Designing a minibinder against Aquifex aeolicus HisIE

The binder covered a mostly helical surface of HisIE, a bifunctional histidine biosynthesis protein from Aquifex aeolicus. Along one target helix, exposed hydrophobic side chains lay beside a run of glutamates, and next to these was a patch of tyrosines and aliphatic residues. All structures and binding outcomes here were predicted by computer, and none came from an experiment.

Target sequence: MLKLKFNEEGLIPVIAQDYRTGEVRMLAYANEEAIKKTLETGYAHYYSRSRKKIWKKGETSGELQKVIEVRVDCDEDALIYVIEQEKDRACHTGERNCFFRDIEGNKVEKPLPFEVLPRLQDVIREKIERKEENSYTAKLVSQGKERVFQKFGEEAVETLIALMKGEKEEVIYESADMLYTFLVSLSVSGIDIKEVMEELIRRFK

Starting binder, 85 residues: NITAQWQALLRLLERHLAFLEANGFEAIAAQVREMTRLTREVLQARAEGSPAEAEIVRQFYAARGRFREVMREADGGRDRPQPWQ

Modelled complex:
């Protein structure tokens, strides 16, 4: 086990990064004992500088952070907890993560590119579950799995034609439509995009 | 190579057409059937070195235009999906 470099207060900064979306959920601090408890229990433990005690994230709220792995930075003075975030909320404000404002204080709702597919699938599932009247996704799914699959097929055809023509703008928007309809197809089939990514990871070597 | 691209398109169209016909998507199937026929004619013209290839390719893209129109009608007049809605 690497020798970690704690600061003068016996603490190391820890970034909680979401396993499924890749988003940074929060930044907190841990002392050596909090790290040991995290490794022993599989759930994120941090050290509260204001309360001067170790705390298990989400113990009261149920917003627990199951730790998949711990990564150490190149200088050994910071950690990443790679986590699955229970209830999809990491911030005490109720937000999905603590980094929901820009430096001017404006709320930032748009996903970063690497978050798009898993977060879009969450939106798709929500629209399907709630059967929202003005939802394109809900309407598409209400027409049956075969309609969903037909839509994916037509976007695949359009994407291939766009690629053959080599027109960048057309390729981009047809590819986006294909990715969306692929996610809807996975959703009606009970498959999470994470499972597809895990298969690609299994082929890593 | 251009021939291989048209061959790949043909295989995709044939598979999609079979799905469309099996599941009763007749308006869409009609347009895909036309594009499939024209794709076969492009490949034949290329194999023969026929000067007709250019006109057949124009006809293919005209058929694609009709295919897009049918898709738009099936989506209530929208040009593309609304992923976040």
């Amino acid at each position: 086990m690497l020798k970690l470099k704690f600061n003068e207060e016996g603490l190391i900064p820890v970034i909680a990064q979401d396993y499924r979306t890749g988003e940074v959920r929060m930044l907190a601090y841990a002392n050596e004992e909090a790290i040991k408890k995290t490794l022993e229990t599989g759930y994120a433990h941090y050290y509260s500088r204001s309360r001067k005690k170790i705390w298990k994230k989400g113990e009261t709220s149920g917003e627990l952070q199951k730790v998949i792995e711990v990564r150490v930075d190149c200088d050994e003075d910071a950690l990443i907890y790679v986590i699955e975030q229970e209830k999809d909320r990491a911030c005490h404000t109720g937000e999905r993560n603590c980094f929901f404002r820009d430096i001017e204080g404006n709320k930032v709702e748009k996903p970063l590119p690497f978050e798009v597919l898993p977060r879009l699938q969450d939106v798709i599932r929500e629209k399907i579950e709630r059967k929202e009247e003005n939802s394109y996704t809900a309407k598409l799914v209400s027409q049956g799995k075969e309609r969903v699959f037909q839509k994916f097929g037509e976007e695949a055809v359009e994407t291939l034609i766009a690629l053959m023509k080599g027109e960048k703008e057309e390729v981009i928007y047809e590819s986006a439509d294909m990715l969306y309809t692929f996610l809807v197809s996975l959703s009606v089939s009970g498959i999470d995009i994470k499972e597809v990514m895990e298969e690609l990871i299994r082929r890593f070597k | 190579n251009i021939t291989a691209q048209w061959q790949a398109l043909l295989r995709l169209l044939e598979r999609h057409l079979a799905f469309l016909e099996a599941n009763g998507f007749e308006a869409i199937a009609a347009q895909v059937r036309e594009m499939t026929r024209l794709t076969r004619e492009v490949l034949q013209a290329r194999a023969e070195g026929s000067p007709a290839e250019a006109e057949i390719v124009r006809q293919f893209y005209a058929a694609r235009g009709r295919f897009r129109e049918v898709m738009r009608e099936a989506d209530g007049g929208r040009d593309r999906p609304q992923p976040w809605q």

Binder helices 1 and 3 lay along the target from Glu146 to Lys165, with a small contribution from helix 2. The binder's C-terminal loop reached across to target Leu120, Tyr136 and Tyr180. Each variant was made from the best design so far, the incumbent, and compared with it.

1. Gln82→Glu was predicted to make a slightly better binder than the starting design, and it became the incumbent. This loop residue rested against target Tyr136 both before and after. The mutation added a negative charge with little change of shape, but no new salt bridge appeared, so the contacts did not explain the gain.

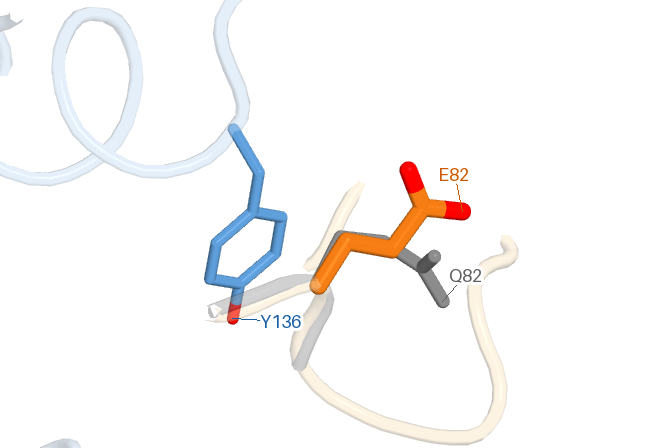
Gln82→Glu beside target Tyr136, with the old side chain in gray, the new one in orange and the target's residues in blue. Each close-up shows one of several predicted models, with close polar atoms joined by dashes; only those that persist from model to model count as bonds in the text.

2. For Glu82→Ala + Pro83→Trp, computed affinity declined. Alanine lost the contact with target Tyr136, while tryptophan kept proline's contacts with target Leu120 and Tyr180 and added Asp177. Either the lost packing or the removal of a loop-stiffening proline could have been responsible, since the mutations were not tried separately.

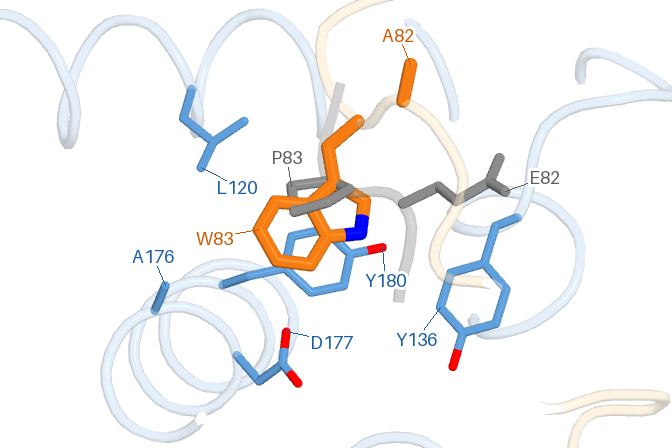
Glu82→Ala + Pro83→Trp with target Leu120, Tyr136, Asp177 and Tyr180.

3. Phe19→Val was flagged for a large predicted loss of affinity. From helix 1, the phenylalanine ring had lain against target Glu146, Phe149 and Gln150, whereas valine made no lasting contact. It was probably too short to bridge the gap, and its β-branching is also less suited to a helix.

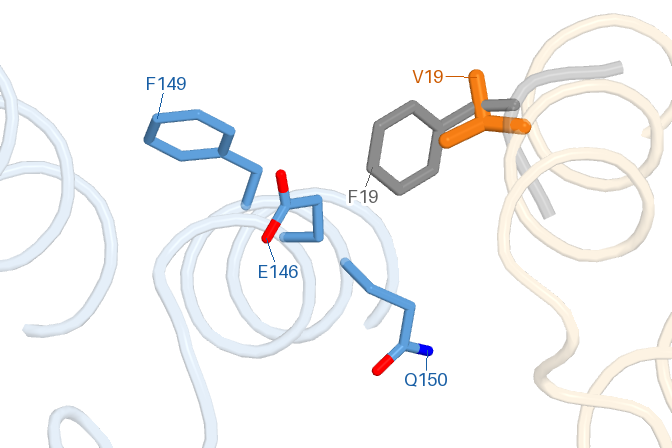
Phe19→Val with target Glu146, Phe149 and Gln150.

4. Tyr61→Trp likely tied with the incumbent on modelled binding and was not kept. Either ring at this helix 3 position touched target Ile161 and Lys165. The larger indole found no new partner, suggesting that tyrosine already covered the available surface.

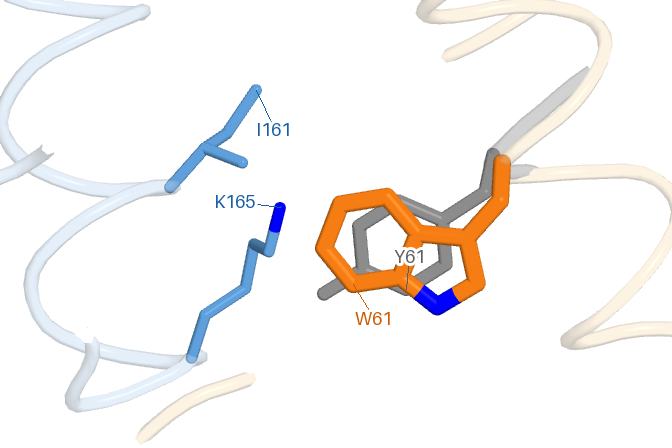
Tyr61→Trp with target Ile161 and Lys165.

5. His16→Thr was predicted to leave a far poorer binder. Histidine, on helix 1, had sat against target Gln150 and Gly153, while threonine touched only Val157. Binder Ala74 and Asp75 also lost their polar links to target Arg147. A glycine leaves a hollow on a helix face, and a ring plausibly covered it better than a short, branched side chain could.

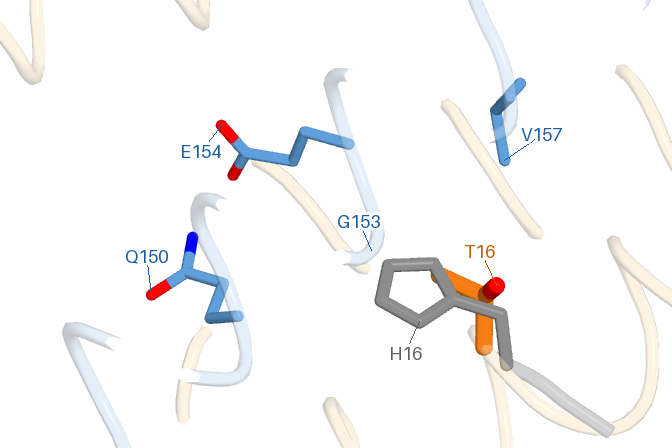
His16→Thr with target Gln150, Gly153, Glu154 and Val157.

6. With Trp84→Val, predicted affinity fell sharply. Near the end of the binder's loop, valine still touched target Leu120 and Val123, but it presumably buried much less of them than the indole had. Binder Asp75 also lost its hydrogen bond and packing with target Tyr136, hinting that the effect spread beyond the mutated residue.

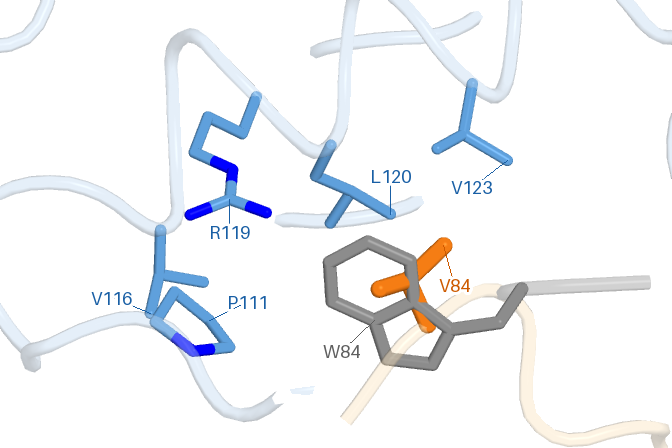
Trp84→Val with target Pro111, Val116, Leu120 and Val123.

7. Ala74→Glu registered as making little difference to computed affinity, so alanine stayed. This helix 3 residue kept its backbone hydrogen bond to target Arg147, and the new carboxylate added a salt bridge to that arginine and a hydrogen bond to target Gln150. It also came close to target Glu154. Repulsion there, plus the cost of stripping water from a charge, may have cancelled the gains.

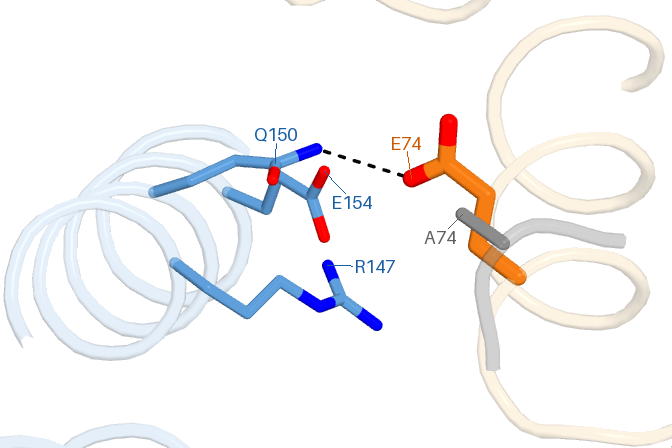
Ala74→Glu with target Arg147, Gln150 and Glu154.

8. Gln85→Leu came out about level with the incumbent on predicted binding and was set aside. The binder's last residue kept its hydrogen bonds to target Ser135 and Tyr136 and added one to Thr137. These all used the binder's backbone, which may explain why the side chain mattered little.

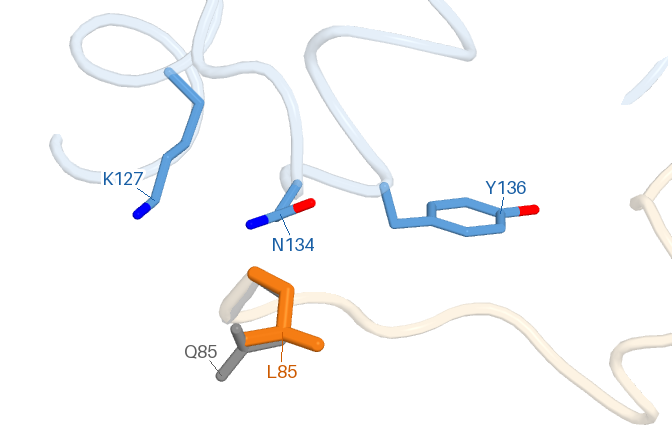
Gln85→Leu with target Lys127, Asn134 and Tyr136.

9. His16→Phe was predicted to give a better binder and joined Glu82 in the incumbent. The new ring stayed over target Gly153, gave up Gln150 and reached Glu154 and Val157. Binder Phe67 also gained contact with target Val157. Since threonine had touched that valine too and fared badly, the likely advantage was a broad, nonpolar ring covering the glycine and its neighbours together.

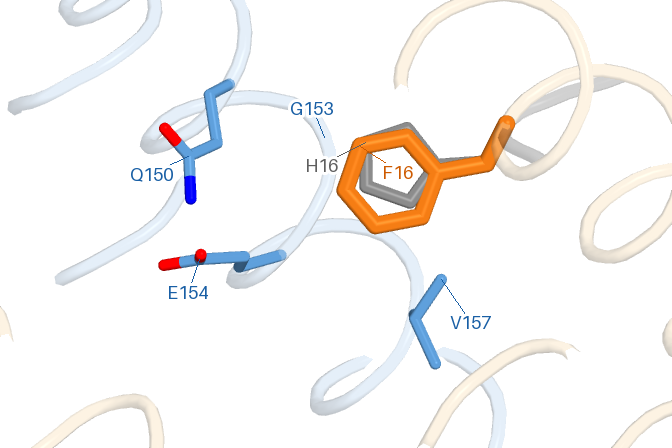
His16→Phe with target Gln150, Gly153, Glu154 and Val157.

10. For Trp84→Gln, modelled affinity dropped steeply. In the incumbent, the tryptophan contacted target Pro111, Val116, Leu120 and Val123. Glutamine kept Leu120 and Val123 and reached Lys127, but left Pro111 and Val116 behind. A flexible polar amide was probably a poor match for this hydrophobic patch.

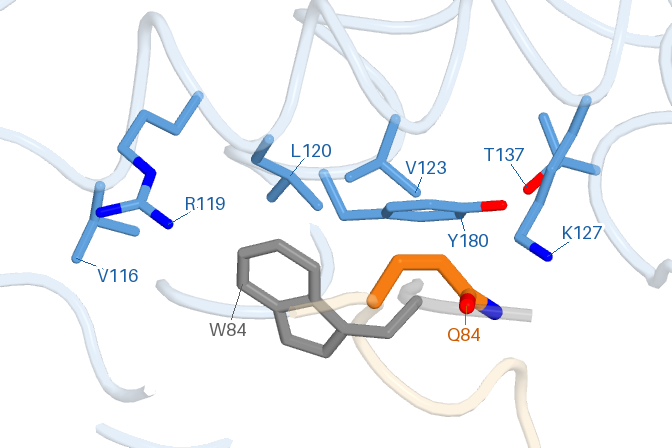
Trp84→Gln with target Val116, Leu120, Val123 and Lys127.

11. Arg80→His showed no clear change in predicted affinity, and the incumbent stood. Both residues leaned on target Tyr173 from the binder's loop. Guanidinium and imidazole groups are both flat, so either could plausibly supply that contact.

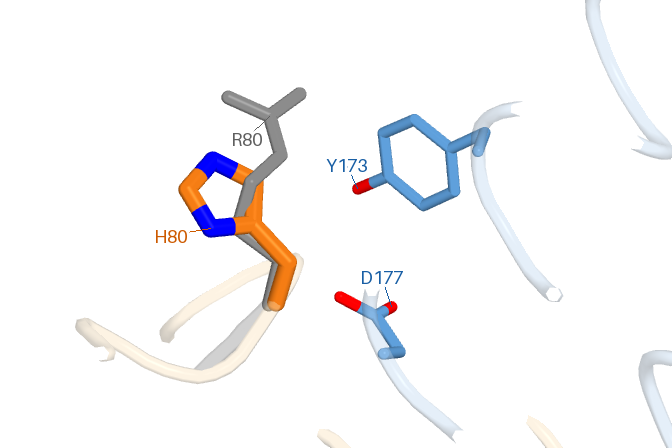
Arg80→His with target Tyr173 and Asp177.

12. Arg78→Asp lost to the incumbent on computed binding. This loop arginine had rested on target Tyr136, despite lying near the like charge of target Lys139. Aspartate only grazed those two residues. Reversing the charge removed a possible repulsion, but the packing of the longer side chain was apparently worth more.

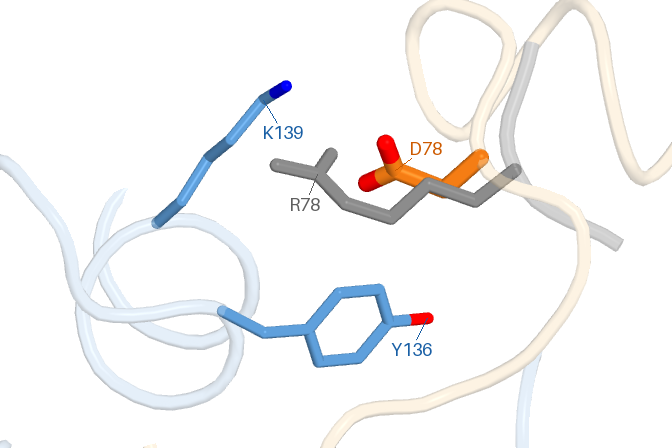
Arg78→Asp with target Tyr136 and Lys139.

13. Trp84→Leu was predicted to make a poorer binder. Leucine retained target Leu120 and Val123 and picked up Ile124, Lys127 and Tyr180, but lost Pro111 and Val116. The setback was milder than with valine or glutamine, consistent with a site that rewarded both size and hydrophobicity. The new neighbours seemingly could not make up for the broad indole face.

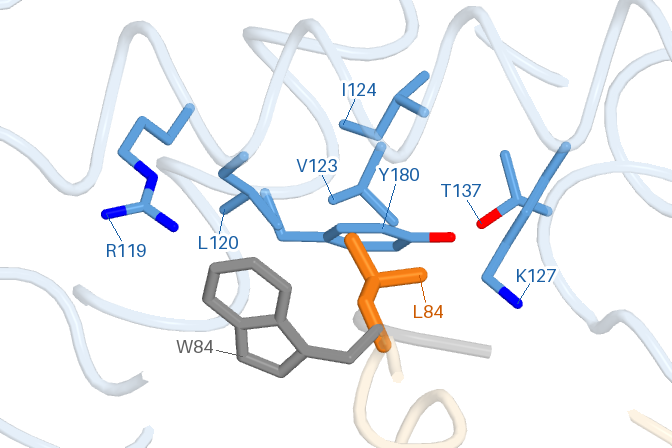
Trp84→Leu with target Leu120, Val123, Ile124, Lys127 and Tyr180.

14. With Trp6→Phe, expected affinity held roughly steady, and tryptophan was retained. Both rings, near the start of helix 1, lay against target Met164. The smaller aromatic appeared sufficient for that contact.

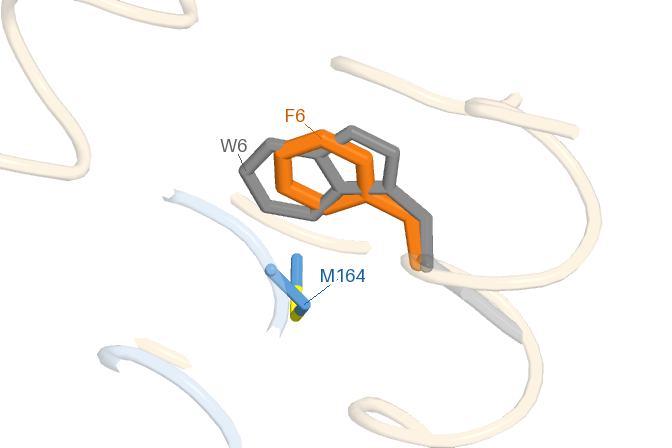
Trp6→Phe with target Met164.

15. Gln85→Phe was marked as roughly neutral for predicted affinity and was not carried forward. The terminal residue gave up its backbone hydrogen bonds to target Ser135 and Tyr136 and settled against Pro111 and Val123. Binder Glu82 gained a salt bridge to target Lys127, while binder Arg78 and Pro83 lost some packing. The loop seemed to have traded one set of contacts for another of similar value.

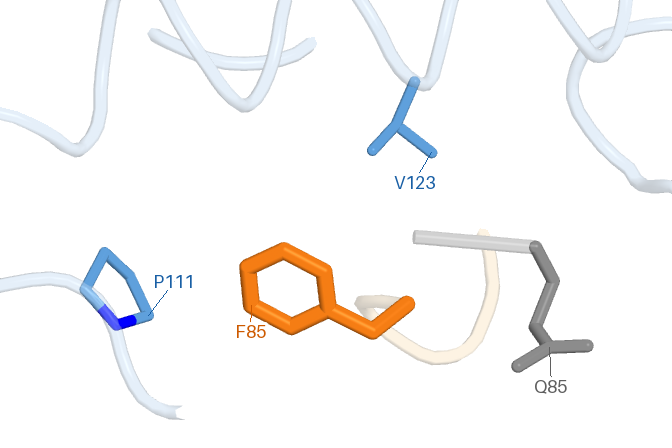
Gln85→Phe with target Pro111 and Val123, the old binder superimposed on the new pose.

16. Ile28→Met + Arg80→His narrowly beat the incumbent on modelled binding, and both mutations were kept. Methionine on helix 2 touched target Glu154, as isoleucine had, and histidine preserved the contact with target Tyr173. Binder Phe16 gained contact with target Gln150. Arg80→His alone had tied, which pointed to the flexible methionine or to the combination, though the contacts offered little further explanation.

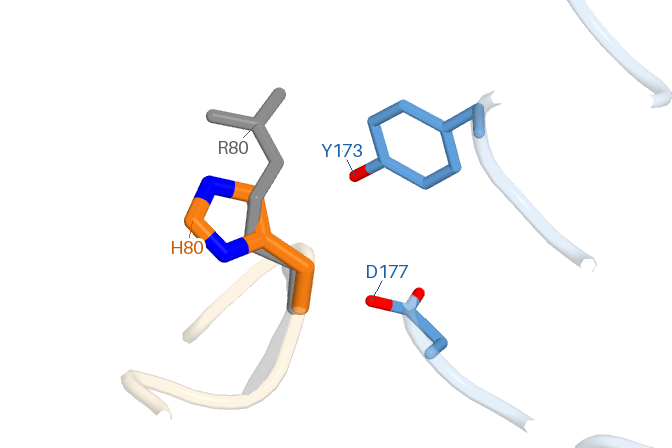
The Arg80→His mutation with target Tyr173 and Asp177.

The best design overall carried His16→Phe + Ile28→Met + Arg80→His + Gln82→Glu. It was predicted to bind far better than the starting design, and its interface was modelled with confidence.

Final binder: NITAQWQALLRLLERFLAFLEANGFEAMAAQVREMTRLTREVLQARAEGSPAEAEIVRQFYAARGRFREVMREADGGRDHPEPWQ

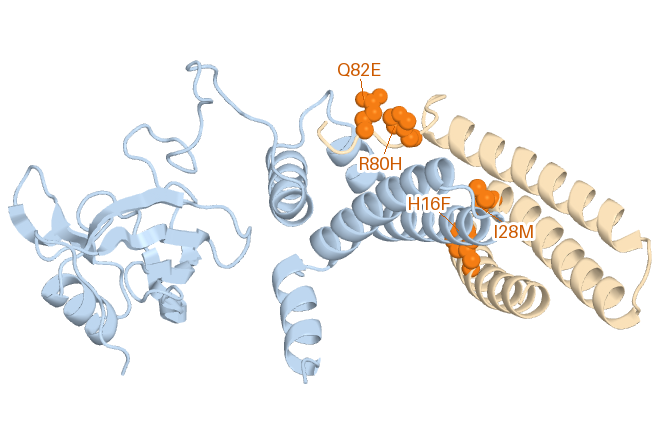
The whole final complex, with the target in pale blue, the binder in pale orange and the side chains that differ from the start as orange spheres.

For this target, the predictions favored large aromatic side chains at three binder positions: Phe16 over target Gly153 and Val157, Phe19 against target Phe149 and its neighbours, and Trp84 on the hydrophobic patch around target Leu120. They also preferred arginine to aspartate at binder position 78, beside target Tyr136, and slightly favored binder Glu82 and the pairing of Met28 with His80. Binder Arg64 and Arg68 formed salt bridges with the target's glutamates, but no variant tested their worth. Binder positions 6 and 61 accepted another aromatic, and positions 74 and 85 made new contacts without a predicted benefit.

The predictions argued against smaller, nonaromatic residues at binder positions 16, 19 and 84, against replacing the binder's Glu82 and Pro83 together with alanine and tryptophan, and against giving up packing at position 78 for a seemingly better charge match.